# Minibinder design against a helix-turn-helix DNA binding domain protein

The binder covered a patch of helices and loops on its target, a helix-turn-helix DNA binding domain protein. This surface offered two adjacent leucines, a tyrosine and a tryptophan, among polar and positively charged side chains.

Target sequence: MKPISTATLKKRREREGYSQRQLALLCKCTQAAISALECGTMTQCSEDLANQIAKWLRRDVDELFIRNEDSRVARMTNAAGSKRQPVAA

Starting minibinder, 66 residues: DDDDEFSEAEVIIVQNLRYYIDAYRKDGSKVSLKIIIKLARQGFRQGDPEFRQVIFKLLEDFIENQ

The predicted pose of the binder on its target:
């Protein structure tokens, strides 16, 4: 799953009063992973991590993250090289 | 060095506490509340205020979602 807004994610954590390392410990991840999601250097996380973050930030996961439902489509299309479109889709 | 990480001992306490809380929610007949309370007391005694807040939040979540 991908954060909808890195700034919103950071603001929600700060409003709940968690440091990055506290939220990481609650979510079963590293502080570095929380930092990377908040600054945008990590654009993907597992559904489990997204659900944990949303739980502790007292939000629905869909308020903070977007489902990466295109994983299957992206795998089929990323062979394009020069942005070729899926032919058989 | 994990710059902003909790110590290995603190991480292990929380991992175990979260594991037993989740197991209790799935099947309370397999998990004693005593182990959850013991781990929470160990974590509260060992950690600094920031770590103690994590322990309180795990217990608060457990109690509110009973």
């Amino acid at each position: 799953m991908k954060p909808i807004s890195t700034a919103t994610l950071k603001k929600r954590r700060e409003r709940e009063g968690y440091s990055q390392r506290q939220l990481a410990l609650l979510c079963k991840c590293t502080q570095a992973a929380i930092s990377a999601l908040e600054c945008g250097t990590m654009t993907q996380c597992s559904e489990d991590l997204a659900n944990q973050i949303a739980k502790w930030l007292r939000r629905d996961v869909d308020e903070l993250f977007i489902r990466n439902e295109d994983s299957r489509v992206a795998r089929m299309t990323n062979a394009a090289g020069s942005k070729r479109q899926p032919v058989a889709a | 060095d994990d710059d902003d990480e909790f110590s290995e001992a603190e991480v292990i306490i929380v991992q175990n506490l979260r594991y037993y809380i989740d197991a209790y929610r799935k099947d309370g007949s397999k998990v004693s509340l005593k182990i959850i309370i013991k781990l929470a007391r160990q974590g509260f005694r060992q950690g600094d205020p920031e770590f103690r807040q994590v322990i309180f939040k795990l217990l608060e979540d457990f109690i509110e979602n009973q």

All structures and binding effects described here were computed rather than measured.

## Round 1

The first replacements were Arg18 to Gln in helix 1 and Asp61 to His in helix 3. Arg18 had hydrogen-bonded to the target's Leu25 backbone and touched Lys28, while Asp61 had formed a salt bridge with target Lys55 and touched Trp56.

The model suggested that affinity stayed where it was, so the starting design remained the current lead. Gln18 bonded to the target's Leu26 backbone instead, and His61 rested against Lys55 and Trp56. The salt bridge seemed dispensable in this pairing.

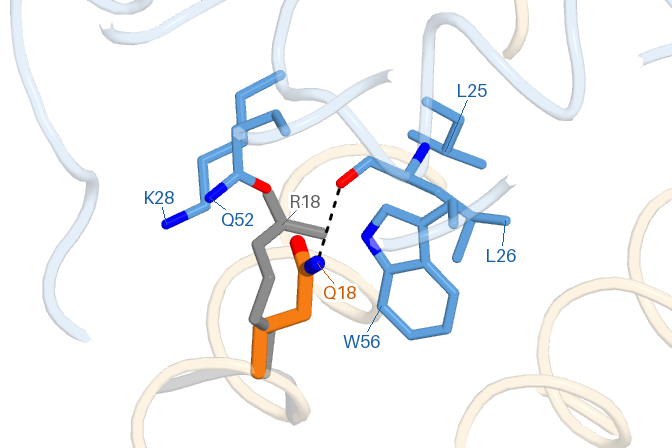
Arg18 to Gln near target Leu25, Leu26 and Lys28 (blue), with the old side chain (gray) overlaid on the pose of the new (orange). The close-ups each come from a single predicted structure, whose polar contacts are dashed; only those that persist from model to model count as bonds in the text.

## Round 2

Loop residue Phe6, which lay against target Arg21, Gln22 and Leu25, went to Leu. Leu58 in helix 3, against target Leu26 and Trp56, went to Ile.

With these replacements, the binder ended up with much weaker predicted binding. Leu6 no longer reached target Gln22, and Ile58 lost Trp56. Reduced packing at either site may have outweighed a new salt bridge from binder Glu10 to target Arg21.

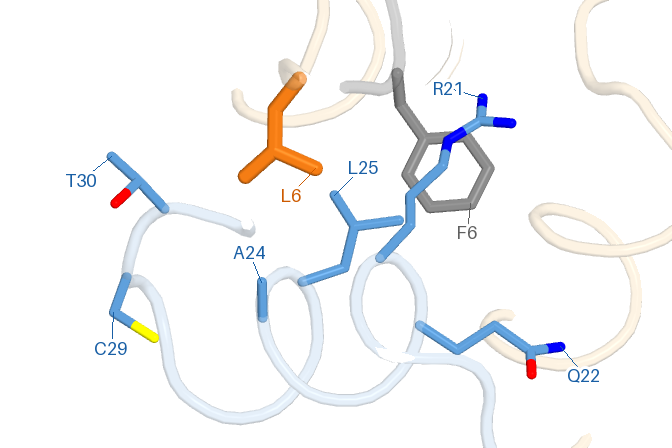
Phe6 to Leu, with target Arg21, Gln22 and Leu25.

## Round 3

Asp4 to Val accompanied Phe6 to Tyr in the same loop. Asp4 had only grazed target Arg21 and Gln31, whereas Phe6 had covered Arg21, Gln22 and Leu25.

Relative to the current lead, this pair was predicted to bind worse. Val4 settled against target Arg21, but Tyr6 lost Gln22, as leucine had. The added hydroxyl may have fitted poorly, although Val4 could also have contributed.

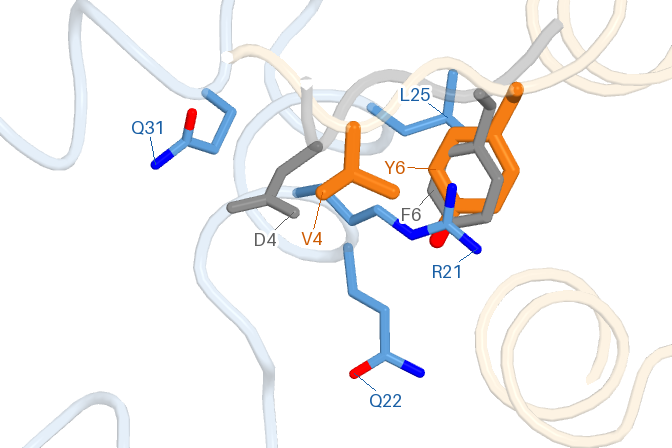
Phe6 to Tyr and Asp4 to Val, with target Arg21, Gln22, Leu25 and Gln31.

## Round 4

Phe6 to Leu, at that same patch, was paired with Glu50 to Tyr in helix 3. Glu50 had hydrogen-bonded to target Ser19 and Gln22 and formed a salt bridge with Arg21.

The model suggested far lower affinity than before. It could not place the binder reliably, so no new contacts were available to explain the drop.

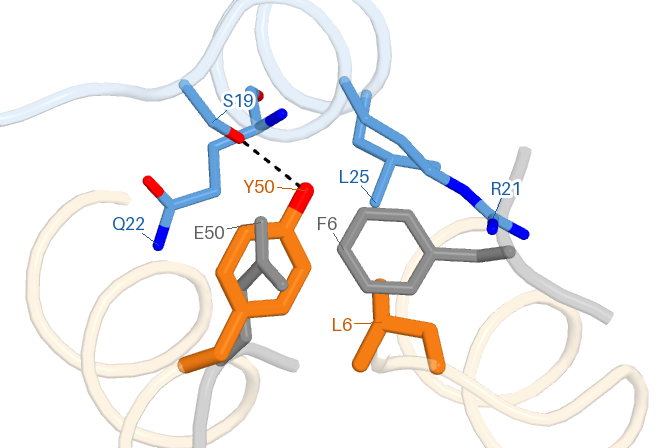
Glu50 to Tyr and Phe6 to Leu, with target Ser19, Arg21, Gln22 and Leu25.

## Round 5

Helix 1 received Val11 to Ile and Gln15 to Arg. Val11 had just brushed target Leu25, and Gln15 had no consistent partner.

The binder ended up with better predicted binding and became the current lead. Ile11 still only brushed target Leu25, and Arg15 made no lasting contact, leaving the gain unexplained.

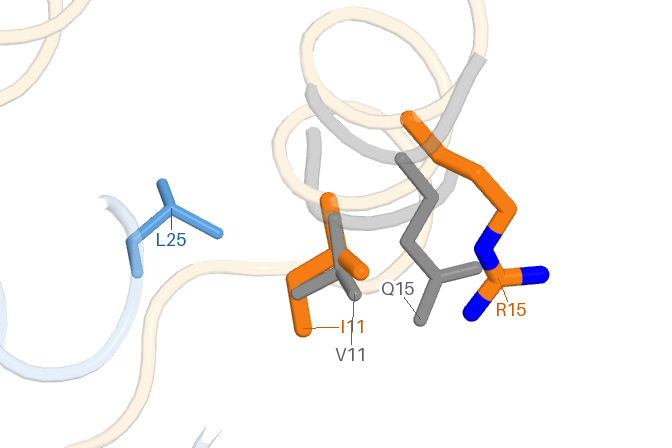
Val11 to Ile and Gln15 to Arg, with target Leu25.

## Round 6

Arg18 to Gln returned, alongside Gln53 to Phe in helix 3. Arg18 had engaged the target's Leu25 backbone and Lys28, and Gln53 had hydrogen-bonded to target Gln22.

Relative to the current lead, the pair was expected to bind better, and both were carried forward. Gln18 bonded to the target's Leu26 backbone while keeping Lys28, and Phe53 lay against target Tyr18. Elsewhere, binder Ile11 closed onto target Leu25, and Arg15 bonded to that residue's backbone. Target Arg21 gained a hydrogen bond from the binder's Glu5 backbone but lost its salt bridge with binder Asp48.

Since Gln18 had appeared in a neutral pair in round 1, the aromatic contact was a plausible source of the gain, though it was never tested alone.

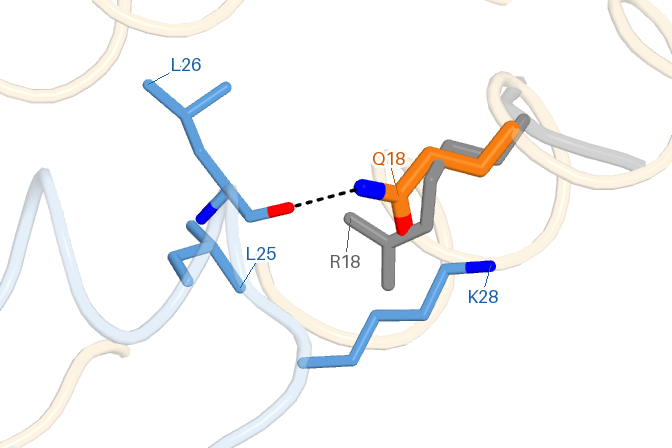
Arg18 to Gln, with target Leu25, Leu26 and Lys28.

## Round 7

The replacements were Phe6 to Ile and Arg15 to Asp. Phe6 had spanned target Arg21, Gln22 and Leu25, while Arg15 had bonded to the Leu25 backbone and leaned on Lys28.

The model suggested a large fall in affinity. Ile6 retained only target Leu25, and Asp15 scarcely reached Lys28. Binder Glu5 also lost its bond to target Gln31, and Ile11 its packing against Leu25. Both new side chains were probably too short to do the old jobs.

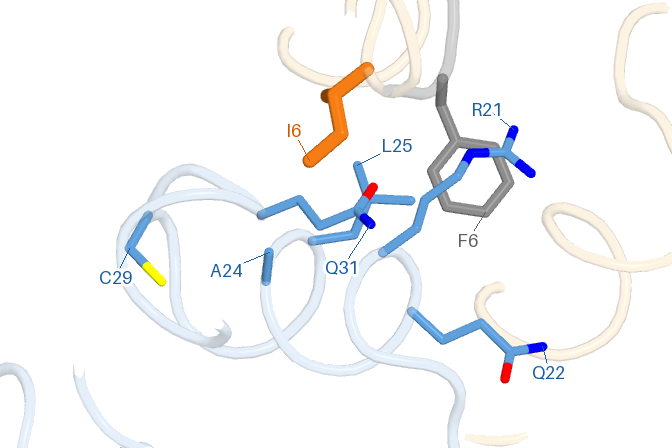
Phe6 to Ile, with target Arg21, Gln22 and Leu25.

## Round 8

Asp4, at the fringe of target Arg21 and Gln31, went to Gln. Arg15, which held the target's Leu25 backbone and Lys28, went to Trp.

As for this pair, the binder ended up binding worse in the model. Gln4 stayed peripheral, and Trp15 merely skimmed target Leu25 and Lys28. A rigid ring apparently could not reproduce the flexible arginine's hydrogen bond.

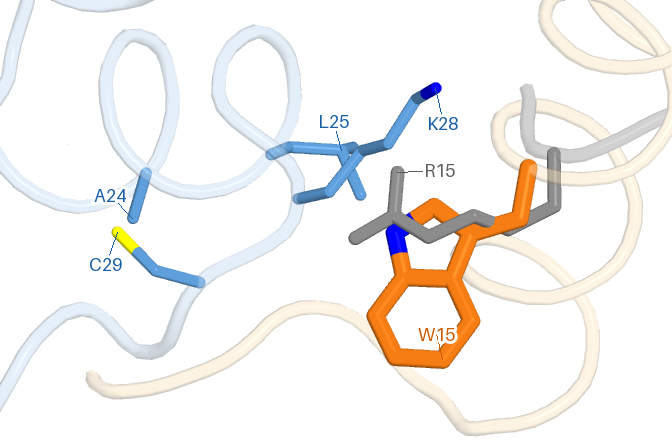
Arg15 to Trp, with target Leu25 and Lys28.

## Round 9

Val14 to Leu in helix 1 came with Lys57 to Asn in helix 3. Val14 had sat against target Leu25, and Lys57 against target Tyr18.

Relative to the current lead, predicted binding was far worse. Both positions kept their partners, and Asn57 even added a hydrogen bond to target Tyr18. However, binder Ile11 and Leu58 lost their packing against target Leu25 and Leu26, respectively. The bulkier Leu14 may have held its neighbours away from the surface.

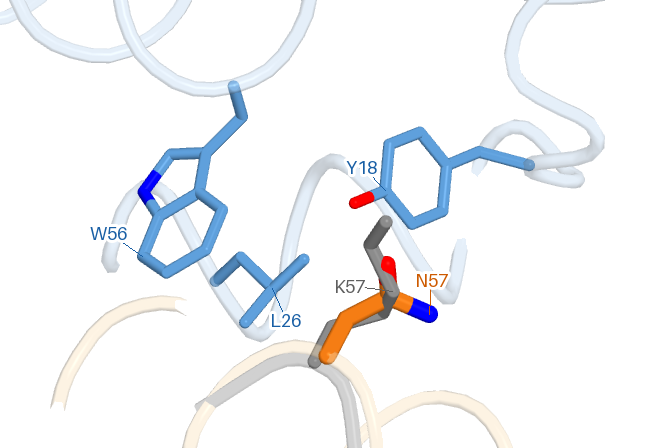
Lys57 to Asn, with target Tyr18, Leu26 and Trp56.

## Round 10

This round combined Glu5 to Asp with Glu50 to Lys. Loop residue Glu5 had hydrogen-bonded to target Arg21 and Gln31, and Glu50 had engaged Ser19, Arg21 and Gln22.

The model suggested about the same affinity, and neither replacement was kept. Lys50 retained only its backbone bond to target Gln22, but Asp5 formed a salt bridge with Arg21. Binder Asp3 bonded to target Ser19, and binder Glu60 paired with target Arg58. These acidic residues probably compensated for the loss of Glu50.

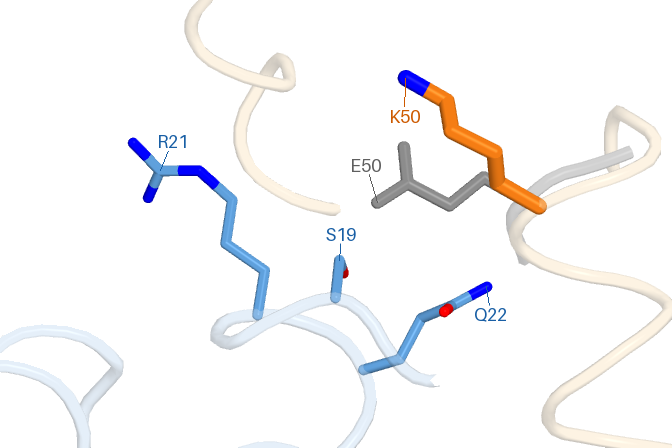
Glu50 to Lys, with target Ser19, Arg21 and Gln22.

## Round 11

Glu5, bonded to target Arg21 and Gln31, went to Pro. Arg15, bonded to the target's Leu25 backbone, went to Asn.

The binder ended up with weaker computed binding. Pro5 hardly touched target Arg21, and Asn15 only grazed Lys28. Hydrogen bonds disappeared at both positions, so either could have been responsible.

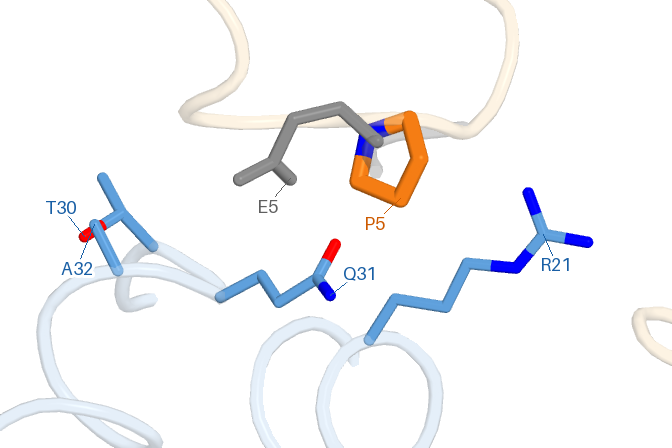
Glu5 to Pro, with target Arg21, Thr30 and Gln31.

## Round 12

Arg15 to Gln was paired with Lys38 to Arg in helix 2. Arg15 had contacted target Leu25 and Lys28, whereas Lys38 had no regular contact with the target.

Relative to the current lead, the variant was expected to bind worse. Neither new residue engaged the target consistently. With position 38 outside the interface, the loss of arginine's reach at position 15 was the likelier cause.

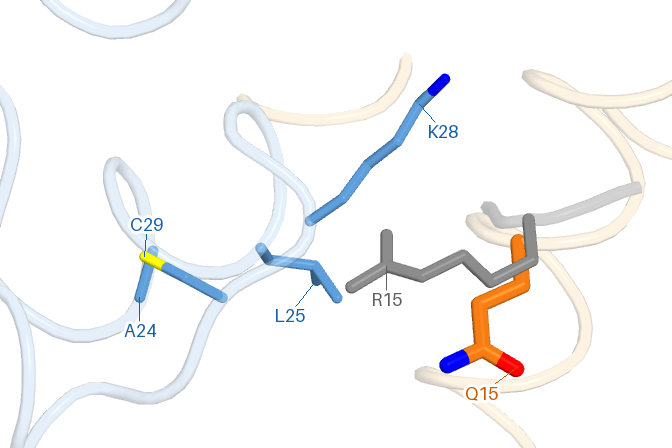
Arg15 to Gln, with target Leu25 and Lys28.

## Round 13

Helix 1 received Ile11 to Phe and Arg15 to Trp. Ile11 had rested on target Leu25, and Arg15 had bonded to its backbone beside Lys28.

The model suggested much lower affinity. Phe11 still met target Leu25 and Trp15 lay against Lys28, but the hydrogen bond was gone. Two large rings one helical turn apart may also have been hard to accommodate.

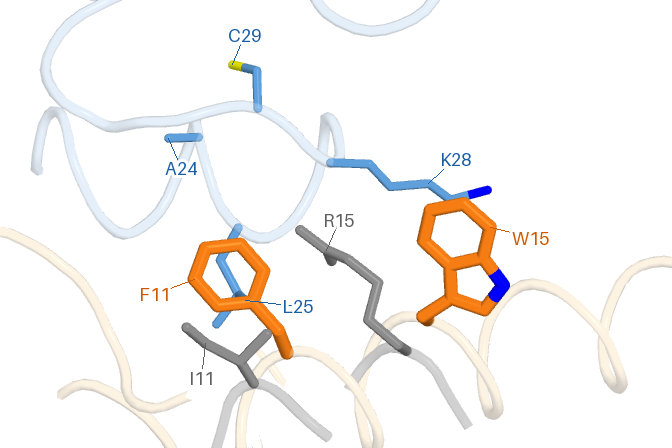
Arg15 to Trp and Ile11 to Phe, with target Leu25 and Lys28.

## Round 14

Ile11, against target Leu25, went to Glu. Leu58, against target Leu26 and Trp56, went to Phe.

As for these replacements, predicted binding ended up worse. Phe58 kept both partners, but Glu11 made little contact with target Leu25. Binder Arg15 lost both its contacts, and Gln18 its hydrogen bond. A charge beside the hydrophobic leucine may have unsettled helix 1, or the larger Phe58 may have shifted the binder.

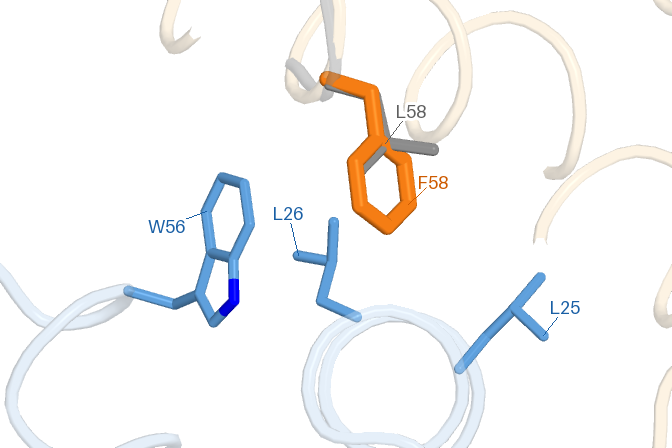
Leu58 to Phe, with target Leu25, Leu26 and Trp56.

## Round 15

Asp4 to Arg accompanied Gln18 to Tyr. Asp4 had skimmed target Arg21 and Gln31, and Gln18 had engaged the Leu26 backbone and Lys28.

Relative to the current lead, modelled binding was weaker. The binder's new Tyr18 preserved the glutamine's contacts, while Arg4 grazed target Arg21. However, hydrogen bonds from binder Glu5 to target Arg21 and from binder Arg15 to target Leu25 vanished. Charge repulsion at position 4 or bulk at position 18 could have displaced these neighbours.

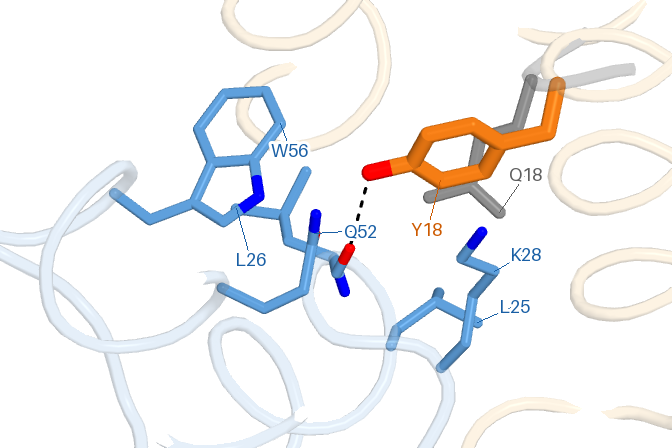
Gln18 to Tyr, with target Leu25, Leu26 and Lys28.

## Round 16

Helix 3 received Phe51 to Met and Val54 to Ala. Both had pressed against target Leu25, and Val54 also against Gln22 and Leu26.

The model suggested lower affinity than before. Both new side chains made only glancing contacts, and binder Ile11 lost its packing against target Leu25. The restored salt bridge between binder Asp48 and target Arg21 apparently could not offset the thinner hydrophobic cover.

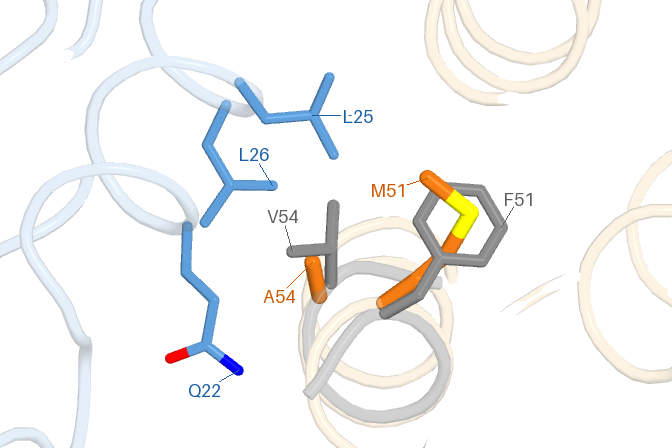
Val54 to Ala and Phe51 to Met near target Gln22, Leu25 and Leu26, with the old binder overlaid on the new pose.

## Round 17

Glu5 to Pro was combined with Arg25 to Asn in helix 1. Glu5 had bonded to target Arg21 and Gln31, and binder Arg25 had sat near the like charge of target Lys55.

The binder ended up with about the same predicted binding, so the current lead stayed. Pro5 only brushed target Arg21, but the binder's Asp4 backbone bonded to it instead, and Asn25 had no stable partner. That substitute bond, or relief of charge repulsion, may have balanced the lost Glu5 contacts.

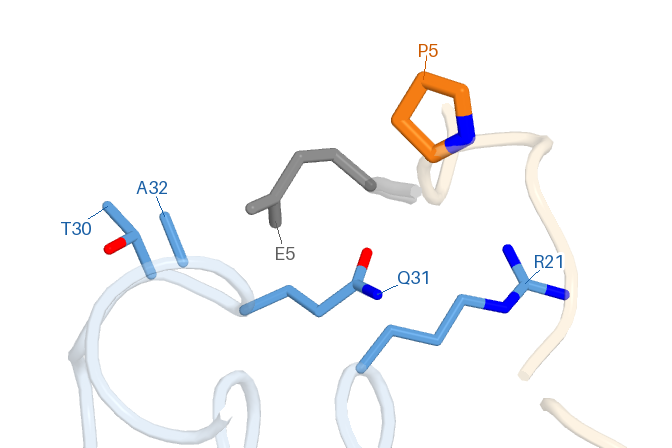
Glu5 to Pro, with target Arg21, Thr30, Gln31 and Ala32.

## The final design and what the target favored

The best design came from round 6 and carried Val11 to Ile, Gln15 to Arg, Arg18 to Gln and Gln53 to Phe. It was predicted to bind far better than the start, with a confidently modelled interface.

Final sequence: DDDDEFSEAEIIIVRNLQYYIDAYRKDGSKVSLKIIIKLARQGFRQGDPEFRFVIFKLLEDFIENQ

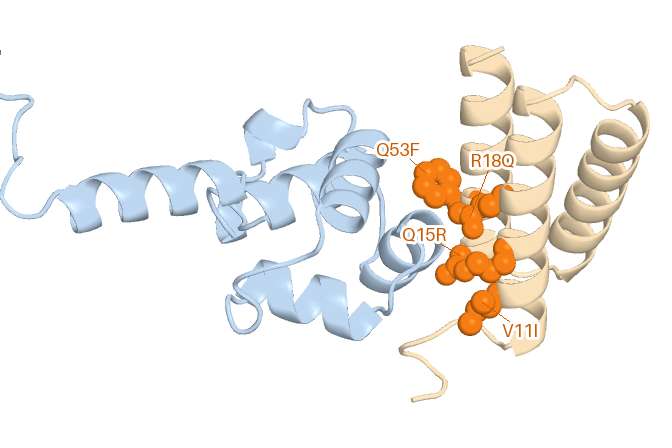
The final complex, with the target pale blue, the binder pale orange and side chains changed from the start as orange spheres.

The predictions favored closely fitted hydrophobic cover over target Leu25 and Leu26, supplied by binder Phe6, Ile11, Val14, Phe51, Val54 and Leu58. Around that core, they favored a long arginine at position 15 and a glutamine at 18 bonding to the target's backbone, with Phe53 and Lys57 against target Tyr18. An acidic partner for target Arg21 seemed useful, though its position could vary, and binder positions 5, 25, 50 and 61 each tolerated change in some pairing.

Because replacements always came in pairs, individual effects remained inferences. Within that limit, the predictions argued against replacing Phe6 or Arg15, trimming positions 51 and 54, putting a charge or a ring at 11, enlarging Val14, or reshaping Leu58.